Q: What is the target?

A: It is a LuxR-family transcriptional regulator from Paenibacillus larvae, possibly just one domain of the protein. The binder is a nanobody of 123 residues.

Q: The target sequence is: MYTTALFEKLSERETKLLCLLACGYNDKEIAHQLFISRRRVGEIISNLKQKLDVSTRVGLGIIAYHLHLIELQDMKRKSQMASENES

The starting nanobody is: QVQLQESGGGLVQPGGSLRLSCAASGDISIGLAAGWYRQAPGHQRELVAVKRALHSPEYTESVKGRFTISRDNARKMVYLQMNSLKPEDTAVYYCNAESLRVLGGTAEFYDYWGQGTQVTVSS

Modelled complex:
């Protein structure tokens, strides 16, 4: 289950990445914000899933909200995405 | 408008106690990192205590065993219980929180600061 002792092994960067992921940002956007490579983002996400014993990004997002790491007004909004070029 | 507001400062005798409170506005998360800093006249602002997500609180050496940081994430309150106060604890105490902030579609991690509350320990 979600014990605090298990969670204490997250680094500051892992925790910040979890915040951004929970708010709906993709790997490219996360990499930009944290000044790391997209490959490194993928590695950290895999580590988060393993450390937090969840198989999905949705599970990671639920945990981040449960821990009060984010606010709902920080979610990436659909109107913001609708203005982006998909190419 | 004030995004972090400290209260609970004042004048106290050596050996006394004070409890500082910090209220965060609804837009600020205190769950990632929240803490207390202090600045005495003629000195640089220094860390007193910080609570980070999923980590035990950290304290500067001079306050260990005397000060306790706590927080109520749901009510967005950060507290500092200060016991066994000494004259060298005299300073302005500032609440700090690092929180995700979205401006114009850009997400950033920002350090919010309160205006400070004066603590004076004097006989």
């Amino acid at each position: 289950m979600y014990t605090t002792a298990l969670f204490e092994k997250l680094s500051e960067r892992e925790t910040k990445l979890l915040c951004l992921l929970a708010c709906g940002y993709n790997d490219k956007e996360i990499a930009h914000q944290l000044f790391i490579s997209r490959r490194r983002v993928g590695e950290i996400i895999s580590n988060l899933k393993q450390k937090l014993d969840v198989s999905t990004r949705v599970g990671l997002g639920i945990i981040a909200y449960h821990l009060h790491l984010i606010e709902l007004q920080d979610m990436k909004r659909k109107s913001q995405m609708a203005s982006e070029n998909e190419s | 408008q004030v995004q972090l507001q400290e209260s609970g400062g004042g004048l106290v005798q050596p050996g006394g106690s004070l409890r500082l409170s910090c209220a965060a506005s609804g837009d600020i998360s205190i769950g990632l990192a929240a803490g207390w800093y202090r600045q005495a006249p003629g000195h640089q602002r220094e860390l007193v205590a910080v609570k980070r997500a999923l980590h035990s609180p950290e304290y500067t050496e001079s306050v260990k065993g005397r000060f306790t940081i706590s927080r109520d994430n749901a009510r967005k309150m950060v507290y500092l219980q200060m016991n066994s106060l000494k004259p060298e604890d005299t300073a302005v105490y500032y609440c700090n929180a690092e929180s995700l902030r979205v401006l114009g579609g850009t997400a950033e991690f920002y350090d919010y600061w309160g205006q400070g509350t004066q603590v004076t320990v004097s006989s």

Where do they meet?

A: The site spans the target's helices and loops, from Phe7 to Gln33 and from Leu67 to Gln80, and mixes hydrophobic and charged side chains. All three of the nanobody's CDR loops and some framework residues touch it. Numbering runs sequentially along each chain, without an antibody scheme. Every structure and binding outcome here is a computational prediction, not a measurement.

Q: Would swapping the starting design for the E98Q/G105Y variant be predicted to improve binding?

A: No, it is a predicted setback. In CDR3, Glu98 forms a salt bridge with target Lys16, though it also sits near the like-charged Glu12. Neutral Gln98 hardly reaches either. Tyr105 rests against target Gln80, which the glycine only grazes. Losing the salt bridge may outweigh that gain, but the two edits cannot be separated. The start remains the working design.

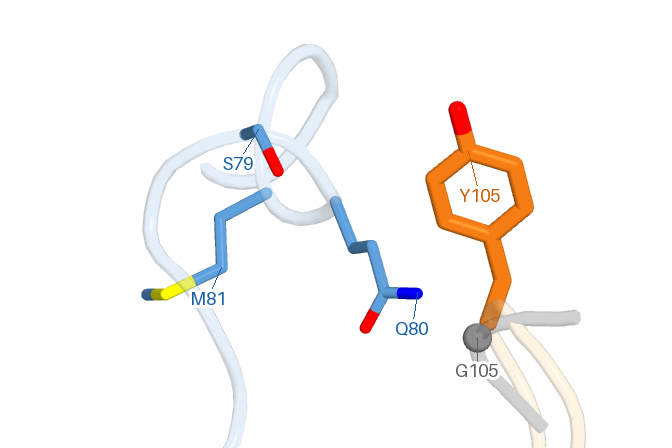
G105Y near target Ser79, Gln80 and Met81, with the old side chain gray, the new one orange and target residues blue. Only one of the repeated predictions is pictured each time, with dashes for its possible hydrogen bonds; only those that persist from model to model count as bonds in the text.

Q: Is the L54F/S56R variant predicted to bind more strongly?

A: Yes, it appears to, and it becomes the working design. In CDR2, Leu54 touches target Phe7, Leu10 and Leu67. The larger Phe54 lies against Leu6, Leu10, Thr15, Leu18, Leu67 and Leu69 and makes a backbone hydrogen bond with Glu8. Arg56 adds contact with target Phe7 and a salt bridge to Glu8, which serine barely reaches. Both fuller hydrophobic burial and the charge pair could contribute.

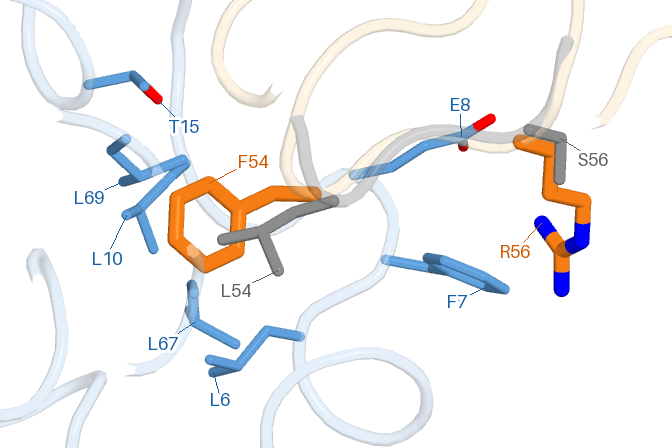
L54F/S56R with target Leu6, Phe7, Glu8, Leu10, Thr15, Leu67 and Leu69.

Q: For G31Y/L100F, which way does predicted binding change?

A: Sharply downward. Gly31 in CDR1 makes a backbone hydrogen bond with target His68, and Tyr31 trades it for packing against Leu67, His68 and Leu69. In CDR3, Phe100 keeps the leucine's contacts with target Cys19, Leu20 and Cys23 and adds Ile70. However, binder Ser29 loses its hold on target Leu69 and Glu71, so the added bulk may displace CDR1.

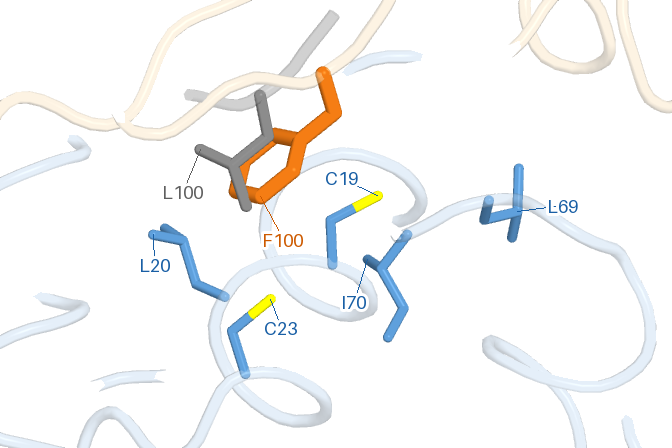
L100F with target Cys19, Leu20, Cys23, Leu69 and Ile70.

Q: Would A107S be expected to mature affinity?

A: No, predicted affinity stays flat. Ala107 in CDR3 leans on target Tyr25, and its backbone hydrogen-bonds to Gln33. The more polar serine loses the packing but keeps the bond, which needs no particular side chain. The working design keeps alanine.

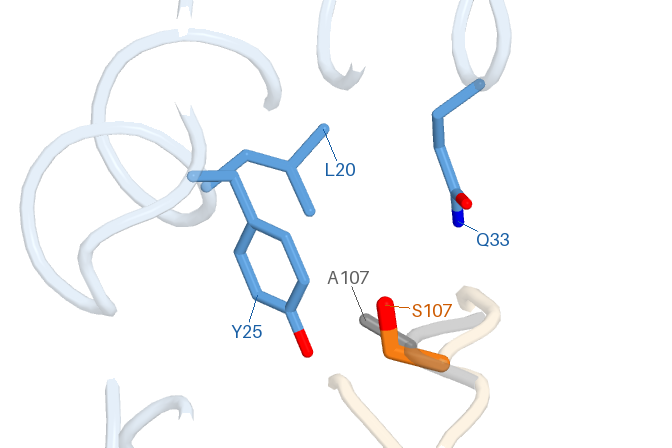
A107S with target Leu20, Tyr25 and Gln33.

Q: Does S29D/R101S make the modelled binder stickier?

A: No, it is predicted to be less sticky. Ser29 hydrogen-bonds to the backbone of target Leu69 and touches Glu71. Asp29 bonds to the Glu71 backbone instead, but brings negative charge close to Glu71 and Asp74. In CDR3, Ser101 gives up the arginine's salt bridge to target Asp74. Both edits make the binder more negative beside an acidic patch, a plausible cause.

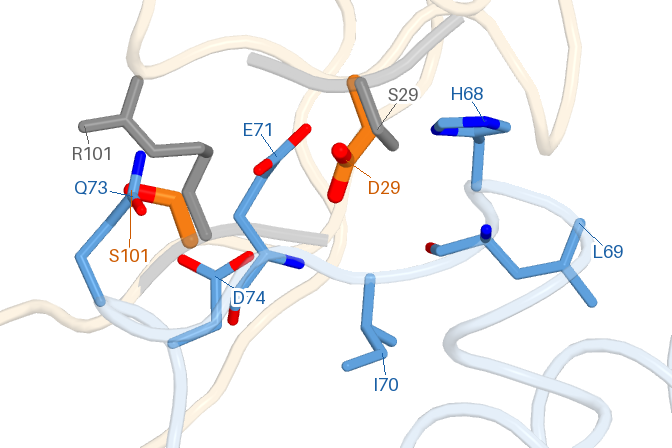
S29D/R101S with target His68, Leu69, Ile70, Glu71, Gln73 and Asp74.

Q: In what direction, if any, would I28V/L100S move predicted binding?

A: Downward, by a wide margin. Ile28 in CDR1 only brushes target Glu71 and Gln73, and Val28 has no stable contact. The larger change is in CDR3, where small, polar Ser100 cannot cover target Cys19, Leu20 and Cys23 as leucine does. That lost packing is the likelier cause, though it is not isolated.

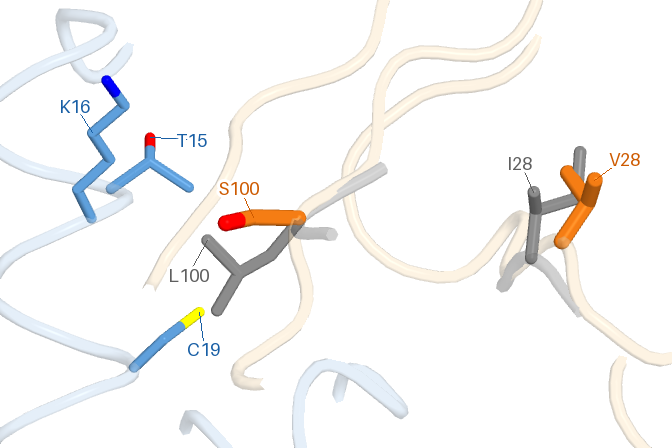
L100S/I28V with target Thr15, Lys16 and Cys19, with the old binder laid onto the new pose.

Q: Would replacing the working design with R56S/E108R improve predicted binding?

A: No, it is a lateral change and is not kept. Returning to Ser56 removes the contact with target Phe7 and the salt bridge to Glu8. Position 108 in CDR3 only skims target Gln33 with either charge. This suggests that Phe54 matters more than Arg56, unless Arg108 is masking a loss.

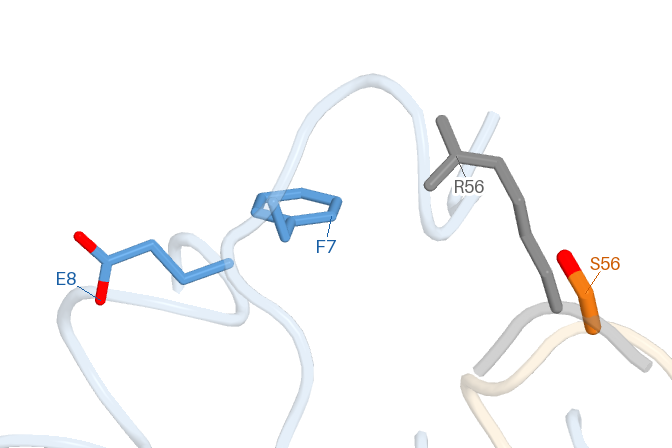
R56S with target Phe7 and Glu8.

Q: Is the F54V variant predicted to bind more strongly?

A: No, it appears to bind far more weakly. Val54 touches only target Phe7 and Glu8, leaving the hydrophobic patch around Leu10, Leu18, Leu67 and Leu69. Being nonpolar is apparently not enough here, since the side chain also needs reach.

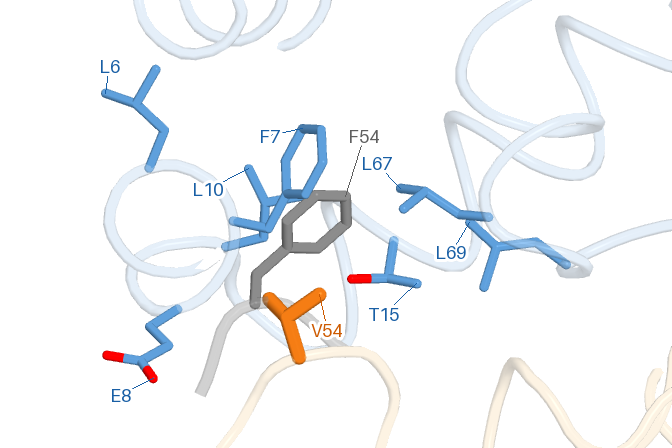
F54V with target Leu6, Phe7, Glu8, Leu10, Thr15, Leu67 and Leu69.

Q: For F54T, what is the direction of any change in modelled binding?

A: Downward. Thr54 touches target Leu10 and hydrogen-bonds to its backbone, but loses the rest of the ring's contacts. Threonine is about the size of valine, and that bond may be why it costs less.

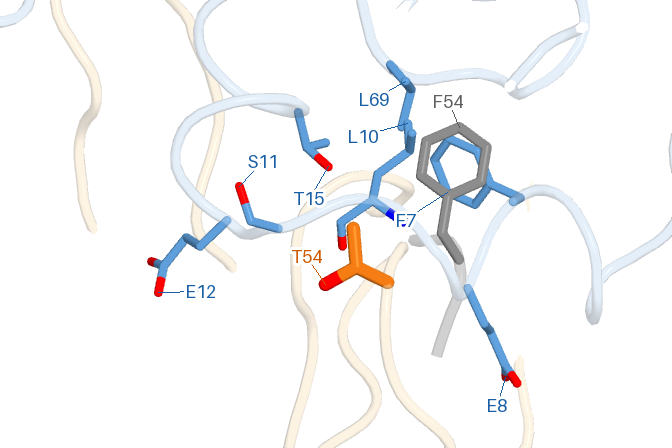
F54T with target Phe7, Glu8, Leu10, Ser11, Glu12, Thr15 and Leu69.

Q: Would S29R/L32G count as affinity-maturing in the predictions?

A: No, predicted affinity erodes severely. In the working design's CDR1, Ser29 engages target Leu69 and Glu71, while Leu32 rests on Thr15. The variant has no reliably modelled position on the target, so its contacts cannot explain the result. Arginine might crowd the interface, or glycine might loosen the loop.

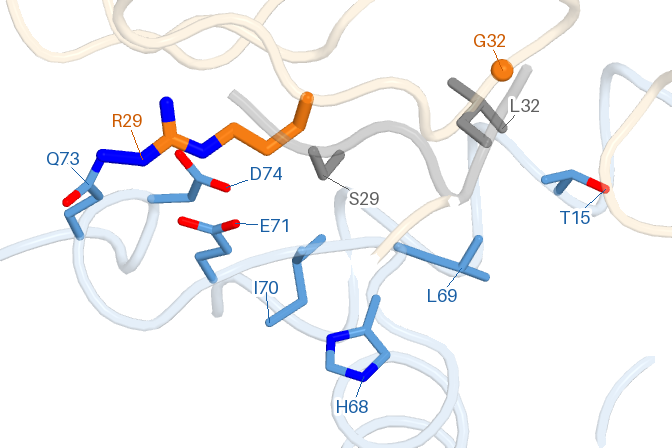
S29R/L32G with target Thr15, His68, Leu69, Ile70, Glu71, Gln73 and Asp74.

Q: Is D27E/V102L expected to make the binder stickier?

A: No, it is predicted to be about equally sticky, and neither edit is kept. Asp27 in CDR1 hydrogen-bonds through its backbone to target Gln73, while Val102 in CDR3 does so to Asp74 and packs against it. The longer replacements make only glancing contact, and binder Arg101 loses its salt bridge. The contacts do not explain why this costs so little.

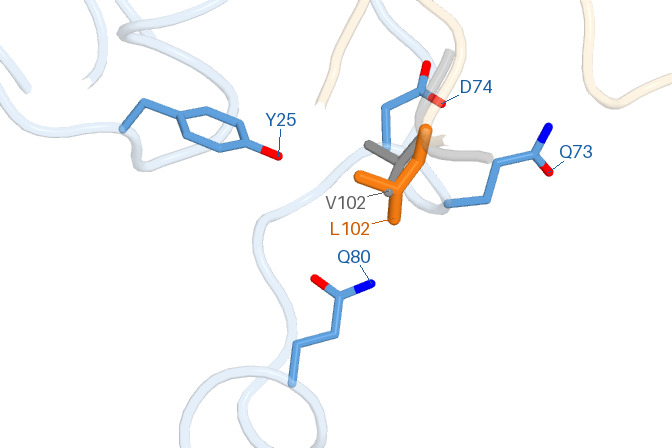
V102L with target Tyr25, Gln73, Asp74 and Gln80.

Q: Which way, if at all, would L32F/F54Y move predicted binding?

A: Steeply downward, with no dependable binding arrangement to inspect. Leu32 and Phe54 both touch target Thr15 in the working design, so enlarging both could crowd that spot. Tyrosine might also force a hydroxyl among the target's leucines. Neither explanation is established.

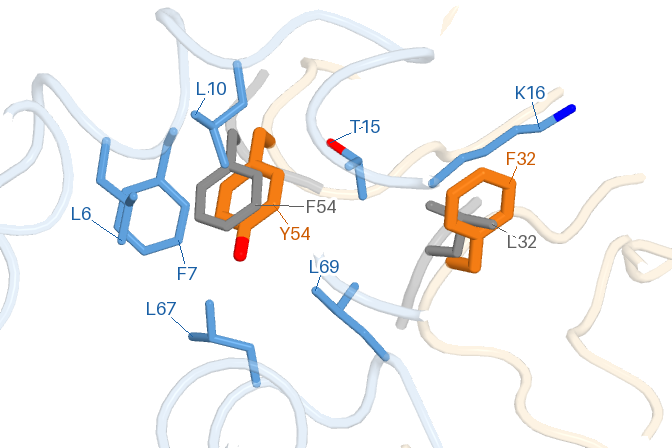
F54Y/L32F with target Leu6, Phe7, Leu10, Thr15, Lys16, Leu67 and Leu69.

Q: Would switching to the F54H variant improve predicted binding?

A: No, it is a setback. His54 lies against target Leu10, Ser11 and Glu12, away from the other leucines that phenylalanine reaches. Its binder neighbor His55 also loses a hydrogen bond to the backbone of target Leu10. A smaller, polar ring seems a poor match for this patch.

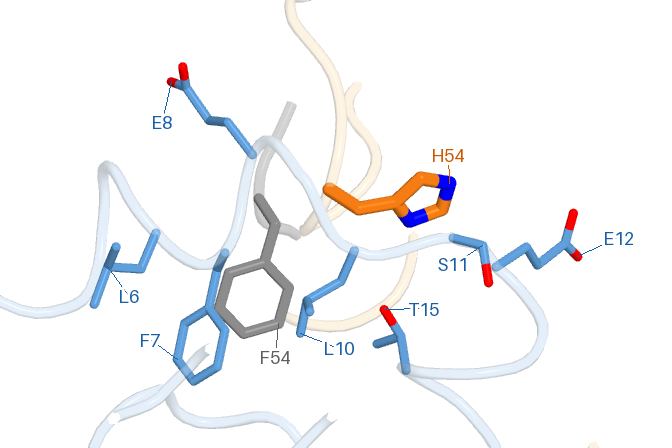
F54H with target Leu6, Phe7, Glu8, Leu10, Ser11, Glu12 and Thr15.

Q: Is the I28H variant predicted to bind more strongly?

A: No, it appears to bind more weakly. His28 hydrogen-bonds to target Gln73 and Asp74, where isoleucine makes little contact. But the salt bridges from binder Lys76 to target Glu71 and from binder Arg101 to target Asp74 disappear, as does binder Leu100's contact with target Leu20. The new bonds may displace more than they add.

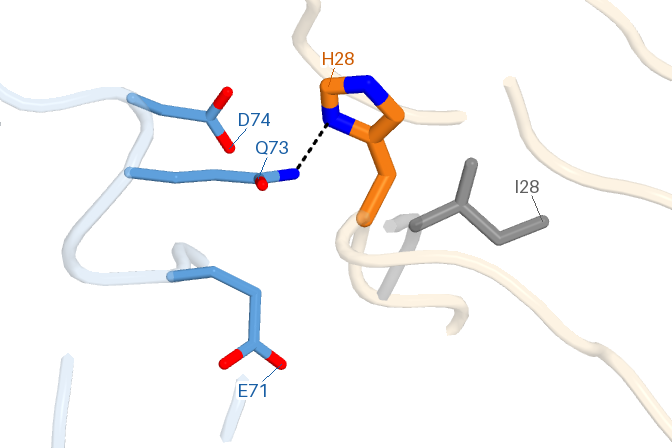
I28H with target Glu71, Gln73 and Asp74.

Q: For V102N, which way does predicted binding go?

A: Upward, and this becomes the working design. Asn102 keeps the valine's packing and backbone bond with target Asp74, and adds hydrogen bonds to Gln80 and the Met75 backbone. Binder Thr106 and Ala107 also gain contacts with target Tyr25. An amide can donate and accept hydrogen bonds, so it probably suits this polar stretch better than valine or leucine.

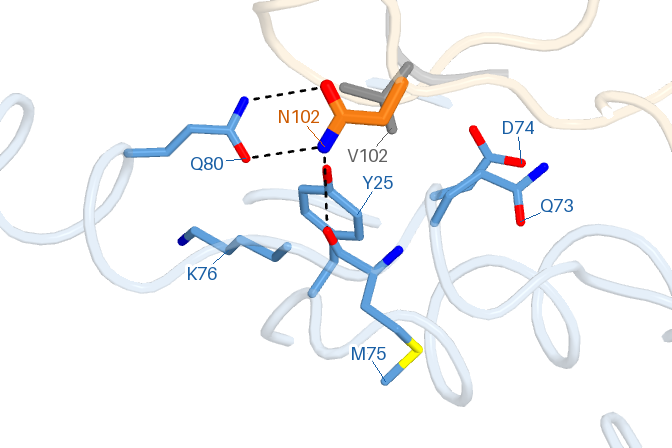
V102N with target Tyr25, Gln73, Asp74, Met75, Lys76 and Gln80.

Q: Would T106R be expected to mature affinity?

A: No, predicted affinity stays level, so threonine remains. Thr106 in CDR3 sits against target Tyr25 and Gln33, whereas the long, flexible arginine only brushes these, His32 and Gln80. The threonine's packing seems to contribute little.

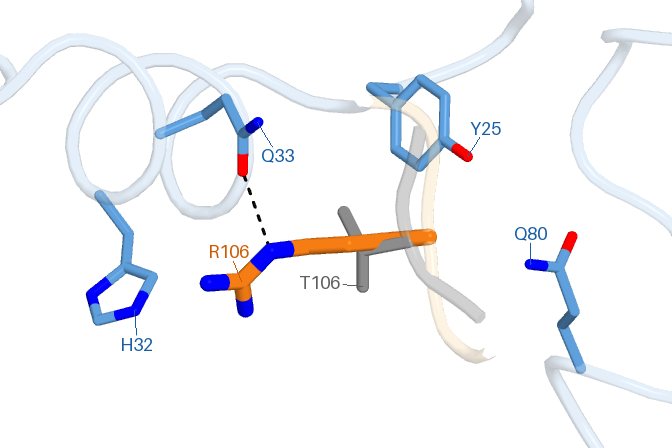
T106R with target Tyr25, His32, Gln33 and Gln80.

Q: Does S29P/E108R make the modelled binder stickier?

A: Yes, it is predicted to be stickier, and both edits join the working design. Pro29 gives up the serine's hydrogen bond to target Leu69 and nestles against Ile70 and Glu71. Its ring may also stiffen CDR1. Arg108, like the glutamate, scarcely touches target Gln33. Contacts point toward the proline, and E108R brings no net gain alongside R56S, but neither edit is isolated.

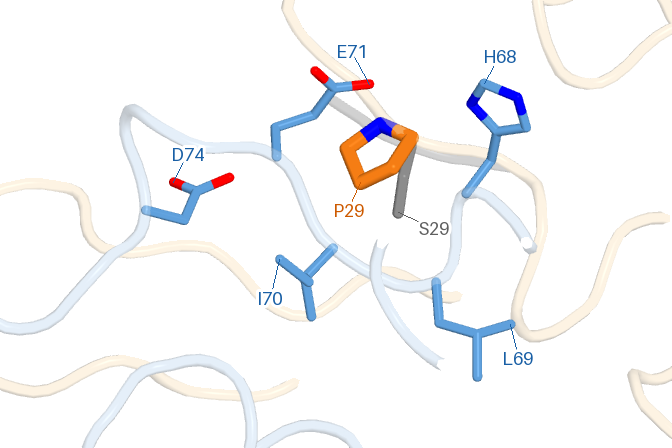
S29P with target His68, Leu69, Ile70, Glu71 and Asp74.

Q: In what direction, if any, would G105A/F109M move predicted binding?

A: Strongly downward. In CDR3, Ala105 loses the glycine's backbone hydrogen bond to target Gln80. Phe109 covers target Lys16, Cys19 and Leu20, while Met109 just grazes Lys16. Losing the broad ring probably matters, though the loop may also need glycine's flexibility.

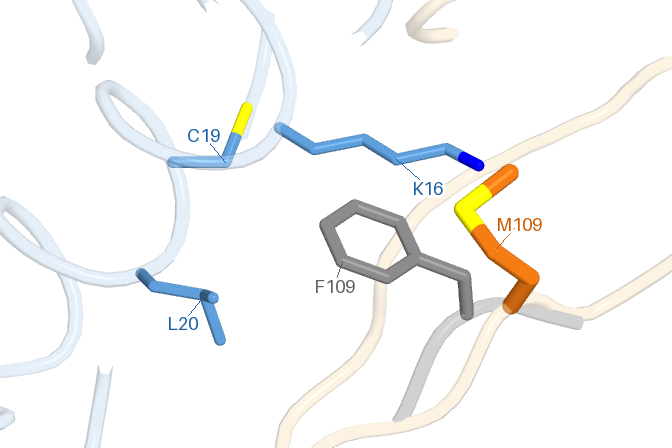
F109M with target Lys16, Cys19 and Leu20.

Q: Would exchanging the working design for L100P/F109Y improve predicted binding?

A: No, it is a large setback. Tyr109 keeps the phenylalanine's contacts and adds a hydrogen bond to the backbone of target Lys16. Pro100 retains target Cys19 but loses Leu20 and Cys23, and may distort CDR3. That makes proline the likelier cause, without showing that tyrosine is harmless.

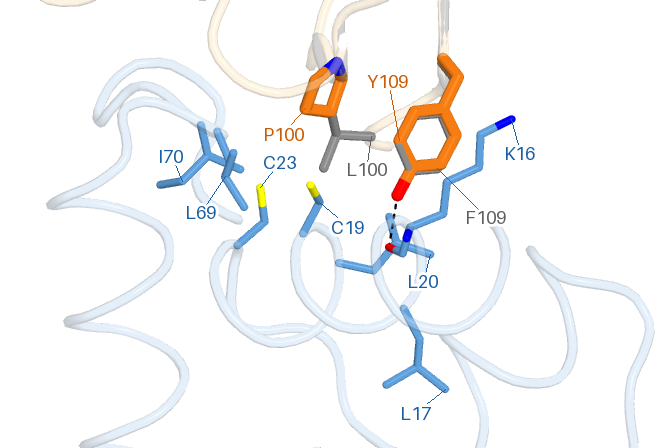
F109Y/L100P with target Lys16, Leu17, Cys19, Leu20, Cys23, Leu69 and Ile70.

Q: Which design is best overall?

A: It is the one carrying S29P/L54F/S56R/V102N/E108R. It is predicted to bind far better than the start, with a confidently modelled interface.

Its sequence is: QVQLQESGGGLVQPGGSLRLSCAASGDIPIGLAAGWYRQAPGHQRELVAVKRAFHRPEYTESVKGRFTISRDNARKMVYLQMNSLKPEDTAVYYCNAESLRNLGGTARFYDYWGQGTQVTVSS

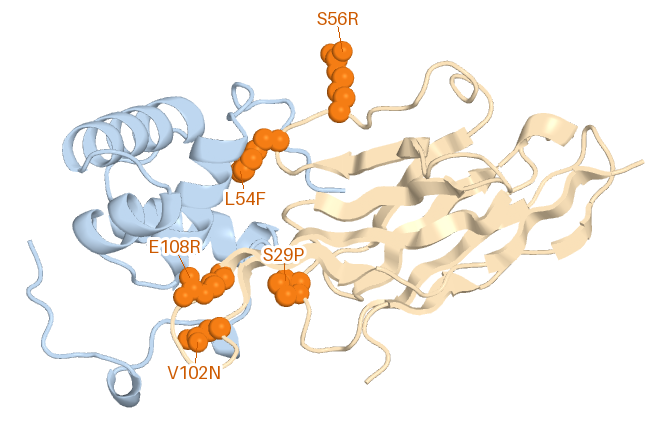
The final complex, with the target pale blue, the binder pale orange and side chains that differ from the start shown as orange spheres.

Q: What does this target want from a binder?

A: The predictions favor good coverage of two hydrophobic patches. The clearest preference is for phenylalanine at binder position 54, against target Leu10, Leu18, Leu67 and Leu69. Short or polar replacements fare worse. Binder Leu100 and Phe109 cover the patch around target Cys19, Leu20 and Cys23, and every variant altering them falls sharply, although each carries more than one edit.

Around those patches, the predictions favor a hydrogen-bonding amide at binder position 102, reaching target Met75 and Gln80. They also favor the design with a compact proline at 29, against target Ile70 and Glu71. The best design retains Gly31, Leu32 and Gly105, along with salt bridges from binder Lys76, Glu98 and Arg101 to target Glu71, Lys16 and Asp74, respectively. Binder positions 56 and 106 to 108 look more tolerant.

The predictions argue against shrinking the hydrophobic anchors, adding bulk to CDR1 at positions 29, 31 and 32, and bringing negative charge near target Glu71 and Asp74. They favor new contacts that leave the existing ones in place.